Client: What is the target?

Consultant: It is a spermine/spermidine acetyltransferase from Eubacteriales, or possibly one domain of it.

Target sequence: MKIRRAAGDELLELWGYENIHTASANAKFFCDNITRGNTEFWTLDYDGELIGELYAFYDLEDKDFADGKKTAYLCAFRVRTDFRGQGLGTKLICHVIEHIKDLGYQRISIGVDTTDMANIRLYERLGFTIKVKECTEDPCDRDENMQPRSCPCFWLLYKEV

Client: I am starting from this 63-residue minibinder: MDEIERFAEENGFARLPAPLRGQIEELRKVRAQIAAGEATEEKLAEVRKLEAIIKRLMEWEPQ

Folding the sequences together gives this model.
Amino acid sequence: MKIRRAAGDELLELWGYENIHTASANAKFFCDNITRGNTEFWTLDYDGELIGELYAFYDLEDKDFADGKKTAYLCAFRVRTDFRGQGLGTKLICHVIEHIKDLGYQRISIGVDTTDMANIRLYERLGFTIKVKECTEDPCDRDENMQPRSCPCFWLLYKEV
Amino acid sequence: MDEIERFAEENGFARLPAPLRGQIEELRKVRAQIAAGEATEEKLAEVRKLEAIIKRLMEWEPQ
Repeated sequence: MKIRRAAGDELLELWGYENIHTASANAKFFCDNITRGNTEFWTLDYDGELIGELYAFYDLEDKDFADGKKTAYLCAFRVRTDFRGQGLGTKLICHVIEHIKDLGYQRISIGVDTTDMANIRLYERLGFTIKVKECTEDPCDRDENMQPRSCPCFWLLYKEV
Repeated sequence: MDEIERFAEENGFARLPAPLRGQIEELRKVRAQIAAGEATEEKLAEVRKLEAIIKRLMEWEPQ
């Protein structure tokens, strides 16, 4: 099993799209940012089968999330259910945190639903302990008009690195 | 209520991961077209394809 970066066409396959032209606005947003070098798609590769995903965004319109210089944003963090319970999610996010630190960033941001006590505790154990603000829009969740979609309330948290 | 819509209700549609939510929205659009009288073989095949994609995406858990 390998932690590696993946390409936009691997995102499209994973999210269930045949090509970029038929993909959702949100999938197009992610793929465009991967092509521009503003986004890294990190995966758990189990013998060619992708079983985990995590995205790092480096510069976003909301600079509290990612400002292109000091703060990078982690989002869309998922692991396949049949691979849970093995610490693979923790290995993936810890790998990406160290990568972002090695790039020279001083802070990493992440969003967590205010009602998701399990993930709040997980992120606290990982050092995401600074509540920056309460949000109802994620700049990395785009509607059909390519605008941030309204979402349930979440905390934007910082980890100092 | 079918399996997919029950899943969305039980988990809260707005809280679903964006890839899954997006595919369910597309399924709802195609189902609405069929209900409005566009029940072609092409549309019915698209529903089955979307259902398969969605069921696969439901096997992923946010962290």

Where does it sit?

Consultant: Its second and third helices lie against the target's stretch from Glu13 to Glu18. Its tail runs along the target strand around Val79, and other residues reach the loop region holding the target's Asp141 and Arg149. Every structure and outcome here is computed, with effects judged from how a predicted interface rates and nothing measured in a lab.

Client: What happens on changing arginine 56 to histidine, in the binder's third helix?

Consultant: The mutant ranks worse. Arg56 hydrogen bonds to the backbone of the target's Glu13 and Leu14, whereas histidine makes no lasting contact, probably because it is too short. Contacts also shift in the binder's tail, where Glu61 loses its backbone bond to the target's Val79. Arg56 stays.

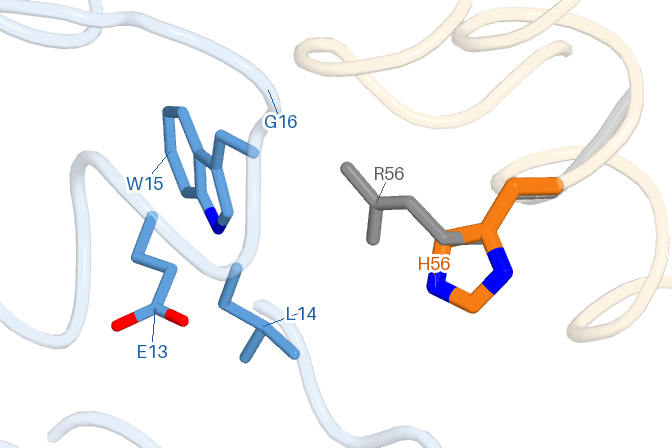
Arginine 56 to histidine beside target Glu13, Leu14, Trp15 and Gly16, with the old side chain gray, the new one orange and target residues blue. These views use one predicted model apiece and draw its polar contacts as dashes; the text goes by what most predictions agree on, which may be fewer bonds.

Client: And glutamine 63 to arginine, at the end of the tail?

Consultant: Predicted affinity is about the same. Gln63 rests against the target's Phe77, Arg78 and Val79, and its backbone bonds to Phe77, Asn119 and Tyr123. Arginine holds none of these, and Glu61 shifts as in the previous mutant. The contacts don't explain why this costs so little. The working design remains the starting one.

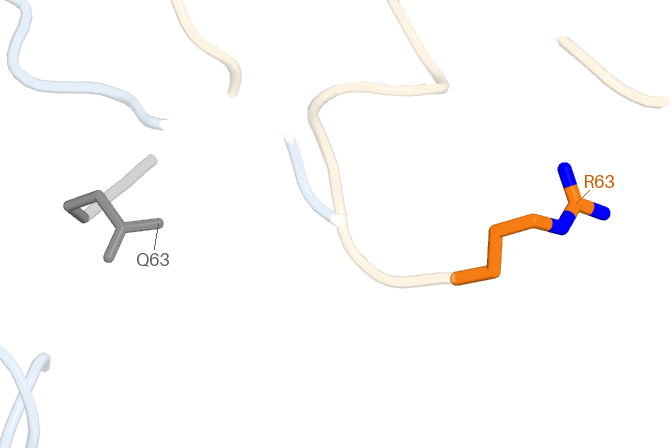
Glutamine 63 to arginine, with the old binder laid onto the new pose and no target residue near enough to draw.

Client: What about glutamine 23 to arginine, in the second helix?

Consultant: Predicted affinity falls, so Gln23 stays. It hydrogen bonds to the backbone of the target's Trp15 and Gly16 while leaning on Tyr17. Arginine keeps the Gly16 bond and the Tyr17 contact but loses the Trp15 bond. An amide can both donate and accept hydrogen bonds, which may suit this backbone better than a group that only donates.

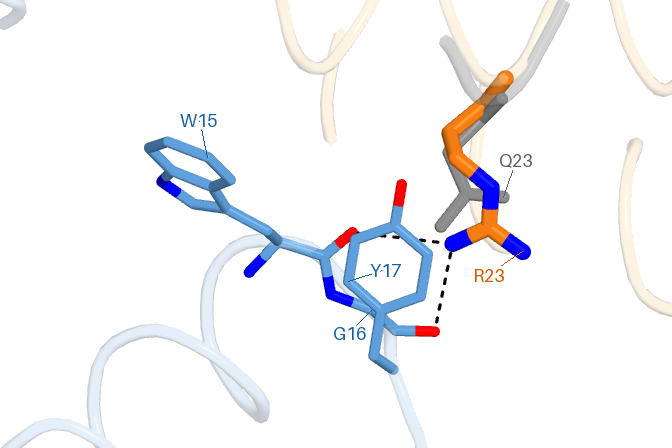
Glutamine 23 to arginine, with target Trp15, Gly16 and Tyr17.

Client: How does tryptophan 60 to phenylalanine fare?

Consultant: It ranks better, and Phe60 enters the working design. From the binder's short strand, Trp60 touches the target's Leu14, Leu50, Ile51, Gly52, Arg78, Val79 and Arg80. Phenylalanine keeps all but Leu50 and Gly52. Elsewhere, the binder's Ala18 meets the target's Asn26, and Gln63 loses its bond to Asn119. The smaller ring may settle more easily, but the contacts give no clear reason for the gain.

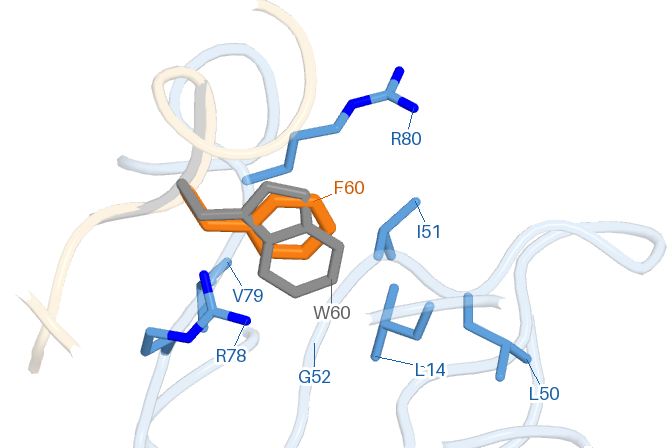
Tryptophan 60 to phenylalanine among target Leu14, Leu50, Ile51, Gly52, Arg78, Val79 and Arg80.

Client: Suppose we change alanine 18 to glutamate, in the second helix?

Consultant: Predicted affinity decreases. Both side chains touch the target's Asn26, and glutamate gains no salt bridge. Bringing an unpaired charge toward the interface is a plausible cost, though the contacts don't establish that. Ala18 is kept.

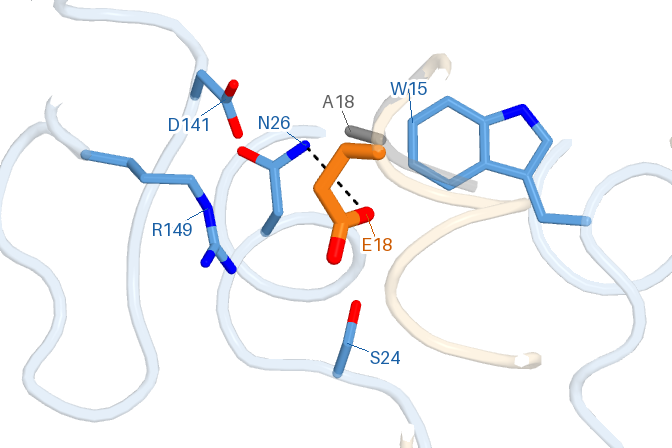
Alanine 18 to glutamate near target Trp15, Ser24, Asn26, Asp141 and Arg149.

Client: And next door, proline 19 to valine?

Consultant: The ranking hardly moves. Valine sits against the target's Trp15 just as proline does, which suggests that either compact nonpolar residue can cover that ring. The working design keeps Pro19.

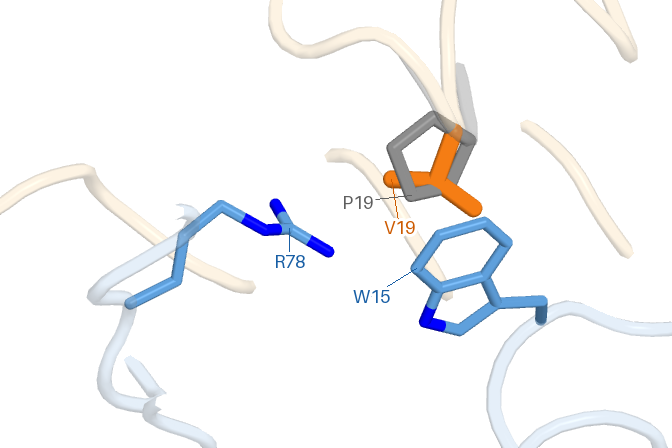
Proline 19 to valine, with target Trp15 and Arg78.

Client: What does reversing a charge on that helix do, arginine 21 to aspartate?

Consultant: This mutant ranks worse. Arg21 forms a salt bridge with the target's Asp141 while lying near the like-charged Arg149. Aspartate inverts that, pairing with Arg149 and sitting near Asp141, and it adds a hydrogen bond to Asn26.

The binder's preceding loop also moves. Its Ala14 and Arg15 leave the target's Pro152, and Arg15 swaps Asp113 for Asp138. The cost could come from either the local exchange or that shift. Arg21 stays.

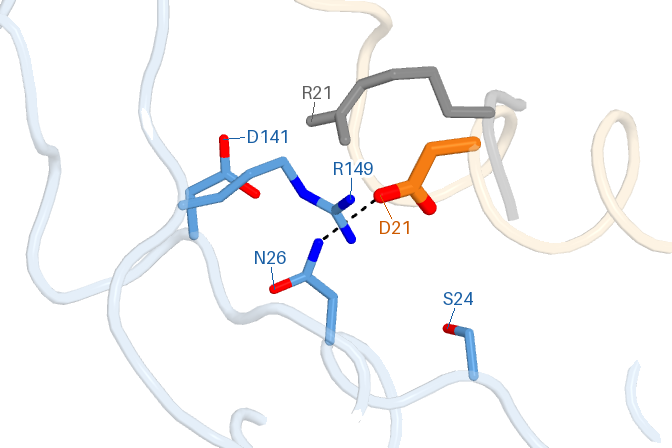
Arginine 21 to aspartate, with target Ser24, Asn26, Asp141 and Arg149.

Client: What about glutamine 23 to phenylalanine?

Consultant: Predicted affinity falls, and the edit is dropped. The ring touches the target's Gly16 and Tyr17 but cannot make glutamine's hydrogen bonds. The binder's Ile53 also loses Gly16, and Arg56 loses its bonds to Glu13 and Leu14, so the bulk seems to disturb the third helix's hold as well.

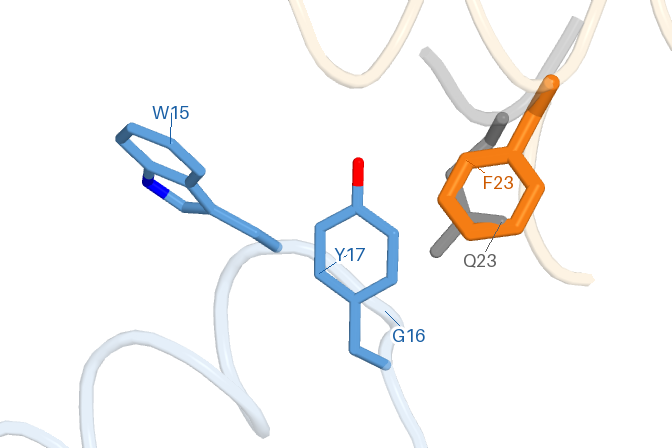
Glutamine 23 to phenylalanine beside target Trp15, Gly16 and Tyr17.

Client: And proline 19 to tyrosine?

Consultant: It ranks far worse. Tyrosine keeps the target's Trp15 and reaches Arg78, but the binder's Pro17 and Gln63 lose Arg78, and Gln63 loses Val79 too. Since valine is tolerated, the likely trouble is a large ring crowding its neighbours. Pro19 remains.

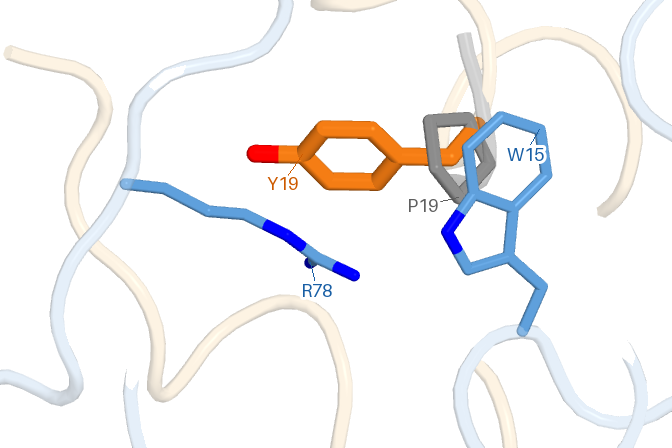
Proline 19 to tyrosine, with target Trp15 and Arg78.

Client: How about leucine 57 to tyrosine, in the third helix?

Consultant: Predicted affinity decreases sharply. Leu57 nestles against the target's Trp15. With tyrosine, the binder cannot be placed reliably, so there are no new contacts to interpret. A longer side chain with a polar tip may not fit there. We keep leucine.

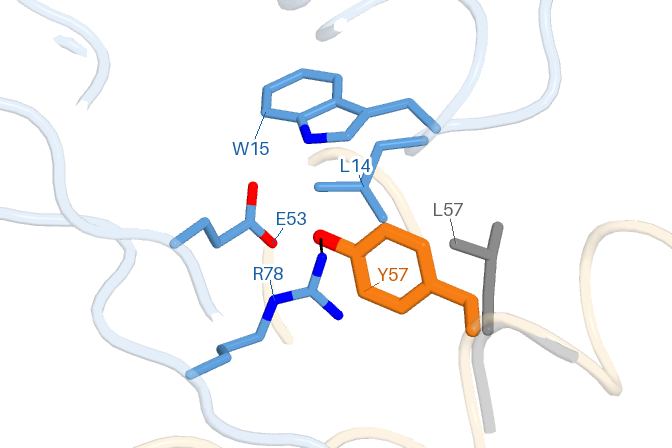
Leucine 57 to tyrosine near target Leu14, Trp15, Glu53 and Arg78.

Client: What happens with glutamine 63 to asparagine?

Consultant: The mutant ranks worse, so Gln63 stays. Asparagine still touches the target's Phe77, but loses Arg78, Val79 and the backbone bonds to Phe77 and Tyr123. That alone is an incomplete explanation, because arginine loses even more with no clear penalty, albeit in the design with Trp60.

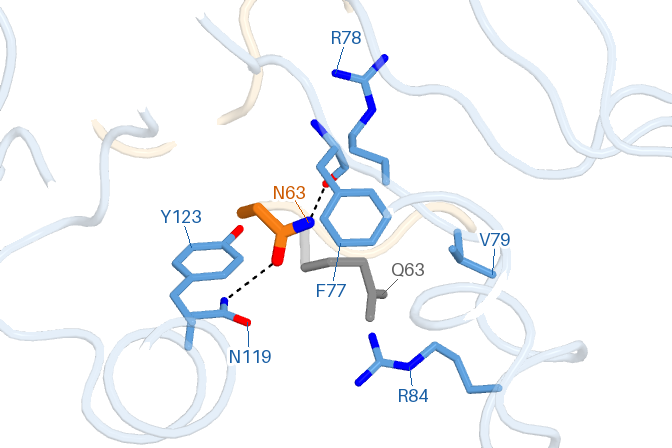
Glutamine 63 to asparagine among target Phe77, Arg78, Val79, Arg84, Asn119 and Tyr123.

Client: And glycine 22 to tyrosine, in the second helix?

Consultant: Predicted affinity rises, and Tyr22 joins Phe60 in the working design. Glycine only grazes the target's Tyr17. Tyrosine lies against the target's Ser24, Asn26 and Arg149, and hydrogen bonds to Asp141, Arg149 and the backbone of Arg142. It appears to fill vacant space, with a ring for packing and a hydroxyl for the polar loop. Replacing glycine may also steady the helix.

Meanwhile, the binder's Pro19 gains the target's Arg78, while Ala18 lets go of Asn26 and Arg21 no longer rests against Arg149.

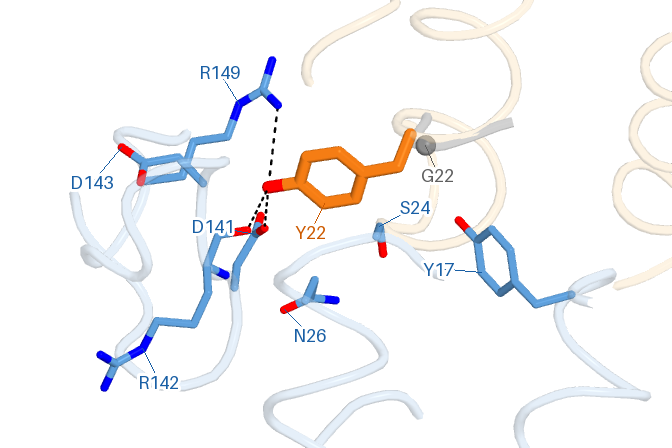
Glycine 22 to tyrosine, with target Tyr17, Ser24, Asn26, Asp141, Arg142, Asp143 and Arg149.

Client: What about phenylalanine 13 to glutamate, in the loop before that helix?

Consultant: Predicted affinity is essentially unchanged. Phe13 just brushes the target's Arg149, and glutamate forms no lasting contact despite the complementary charge. The binder's Arg21 leans on Arg149 again. This position seems peripheral, and Phe13 is retained.

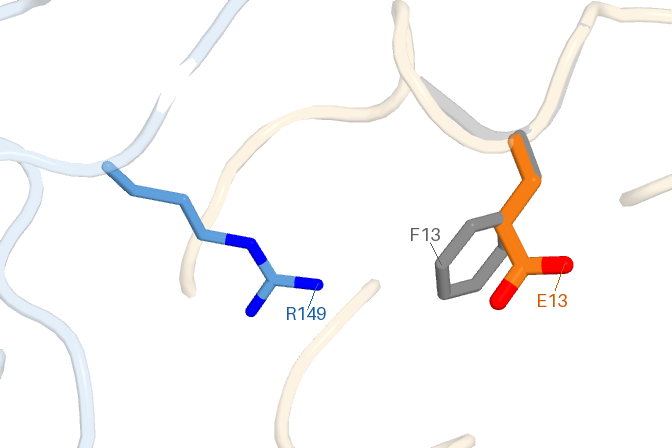
Phenylalanine 13 to glutamate near target Arg149.

Client: With Tyr22 present, what does phenylalanine 60 to tryptophan do?

Consultant: It ranks about the same. Tryptophan regains the target's Leu50 and Gly52 to no evident benefit. Phenylalanine's earlier advantage doesn't show here, so it may depend on the rest of the binder and deserves some caution. The working design keeps Phe60.

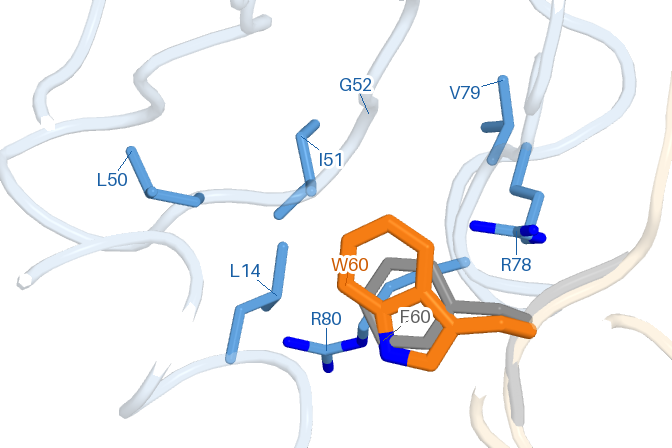
Phenylalanine 60 to tryptophan among target Leu14, Leu50, Ile51, Gly52, Arg78, Val79 and Arg80.

Client: And glutamine 23 to glycine?

Consultant: Predicted affinity falls steeply, and Gln23 stays. Glycine gives up the bonds to the target's Trp15 and Gly16 and the contact with Tyr17, and the binder's Gln63 slips off Arg78. It may loosen the helix too. Arginine, phenylalanine and glycine all miss the Trp15 bond, which points to glutamine's amide as a specific fit.

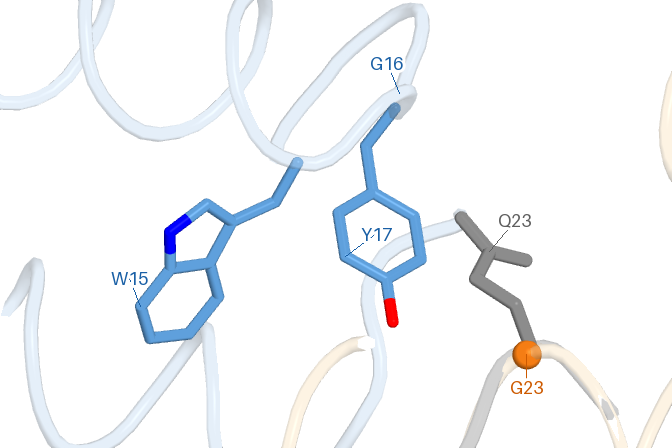
Glutamine 23 to glycine, with target Trp15, Gly16 and Tyr17.

Client: How does glutamine 63 to methionine compare?

Consultant: The ranking holds level, and the edit is not adopted. Methionine loses the target's Arg78 but still touches Phe77 and Val79. It preserves the bonds to Phe77 and Tyr123, which use the binder's backbone, so the amide appears dispensable here.

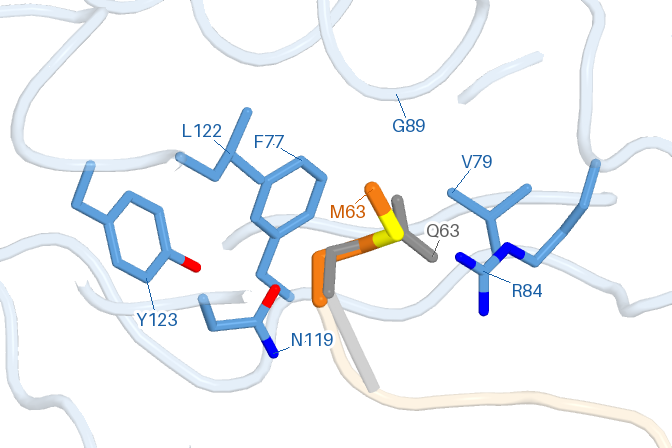
Glutamine 63 to methionine among target Phe77, Val79, Arg84, Gly89, Asn119, Leu122 and Tyr123.

Client: Which design is best overall?

Consultant: The one carrying tryptophan 60 to phenylalanine and glycine 22 to tyrosine. It ranks far better than the start, and its interface is predicted with confidence.

Final sequence: MDEIERFAEENGFARLPAPLRYQIEELRKVRAQIAAGEATEEKLAEVRKLEAIIKRLMEFEPQ

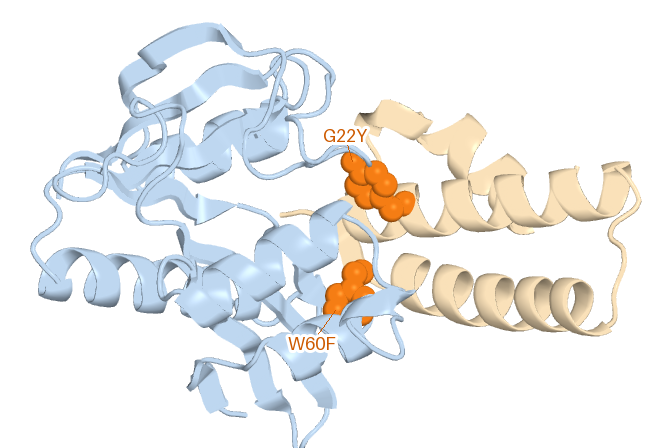
The whole final complex, with the target pale blue, the binder pale orange and the side chains that differ from the start as orange spheres.

Client: So what does this target want from a binder?

Consultant: The predictions favor hydrogen bonds to the target's backbone from Glu13 to Gly16, supplied by the binder's Gln23 and Arg56. They favor modestly sized nonpolar residues against the target's Trp15, with proline or valine at binder position 19 and leucine at 57. Tyrosine at 22 suits the polar area around the target's Asp141 and Arg149, with arginine beside it at 21.

Position 60 carries an aromatic ring against the target's Leu14, Ile51 and Val79, where phenylalanine does at least as well as tryptophan. The binder's Glu59 and Glu61 pair their backbones with the target's Thr81 and Val79, though neither is varied here. Position 13 tolerates glutamate, and 63 tolerates arginine or methionine.

The predictions disfavor acidic residues at 18 and 21, histidine at 56, asparagine at 63 and every replacement tried for Gln23, especially glycine. They also weigh heavily against tyrosine at 19 or 57, where the binder already sits close to the target's Trp15.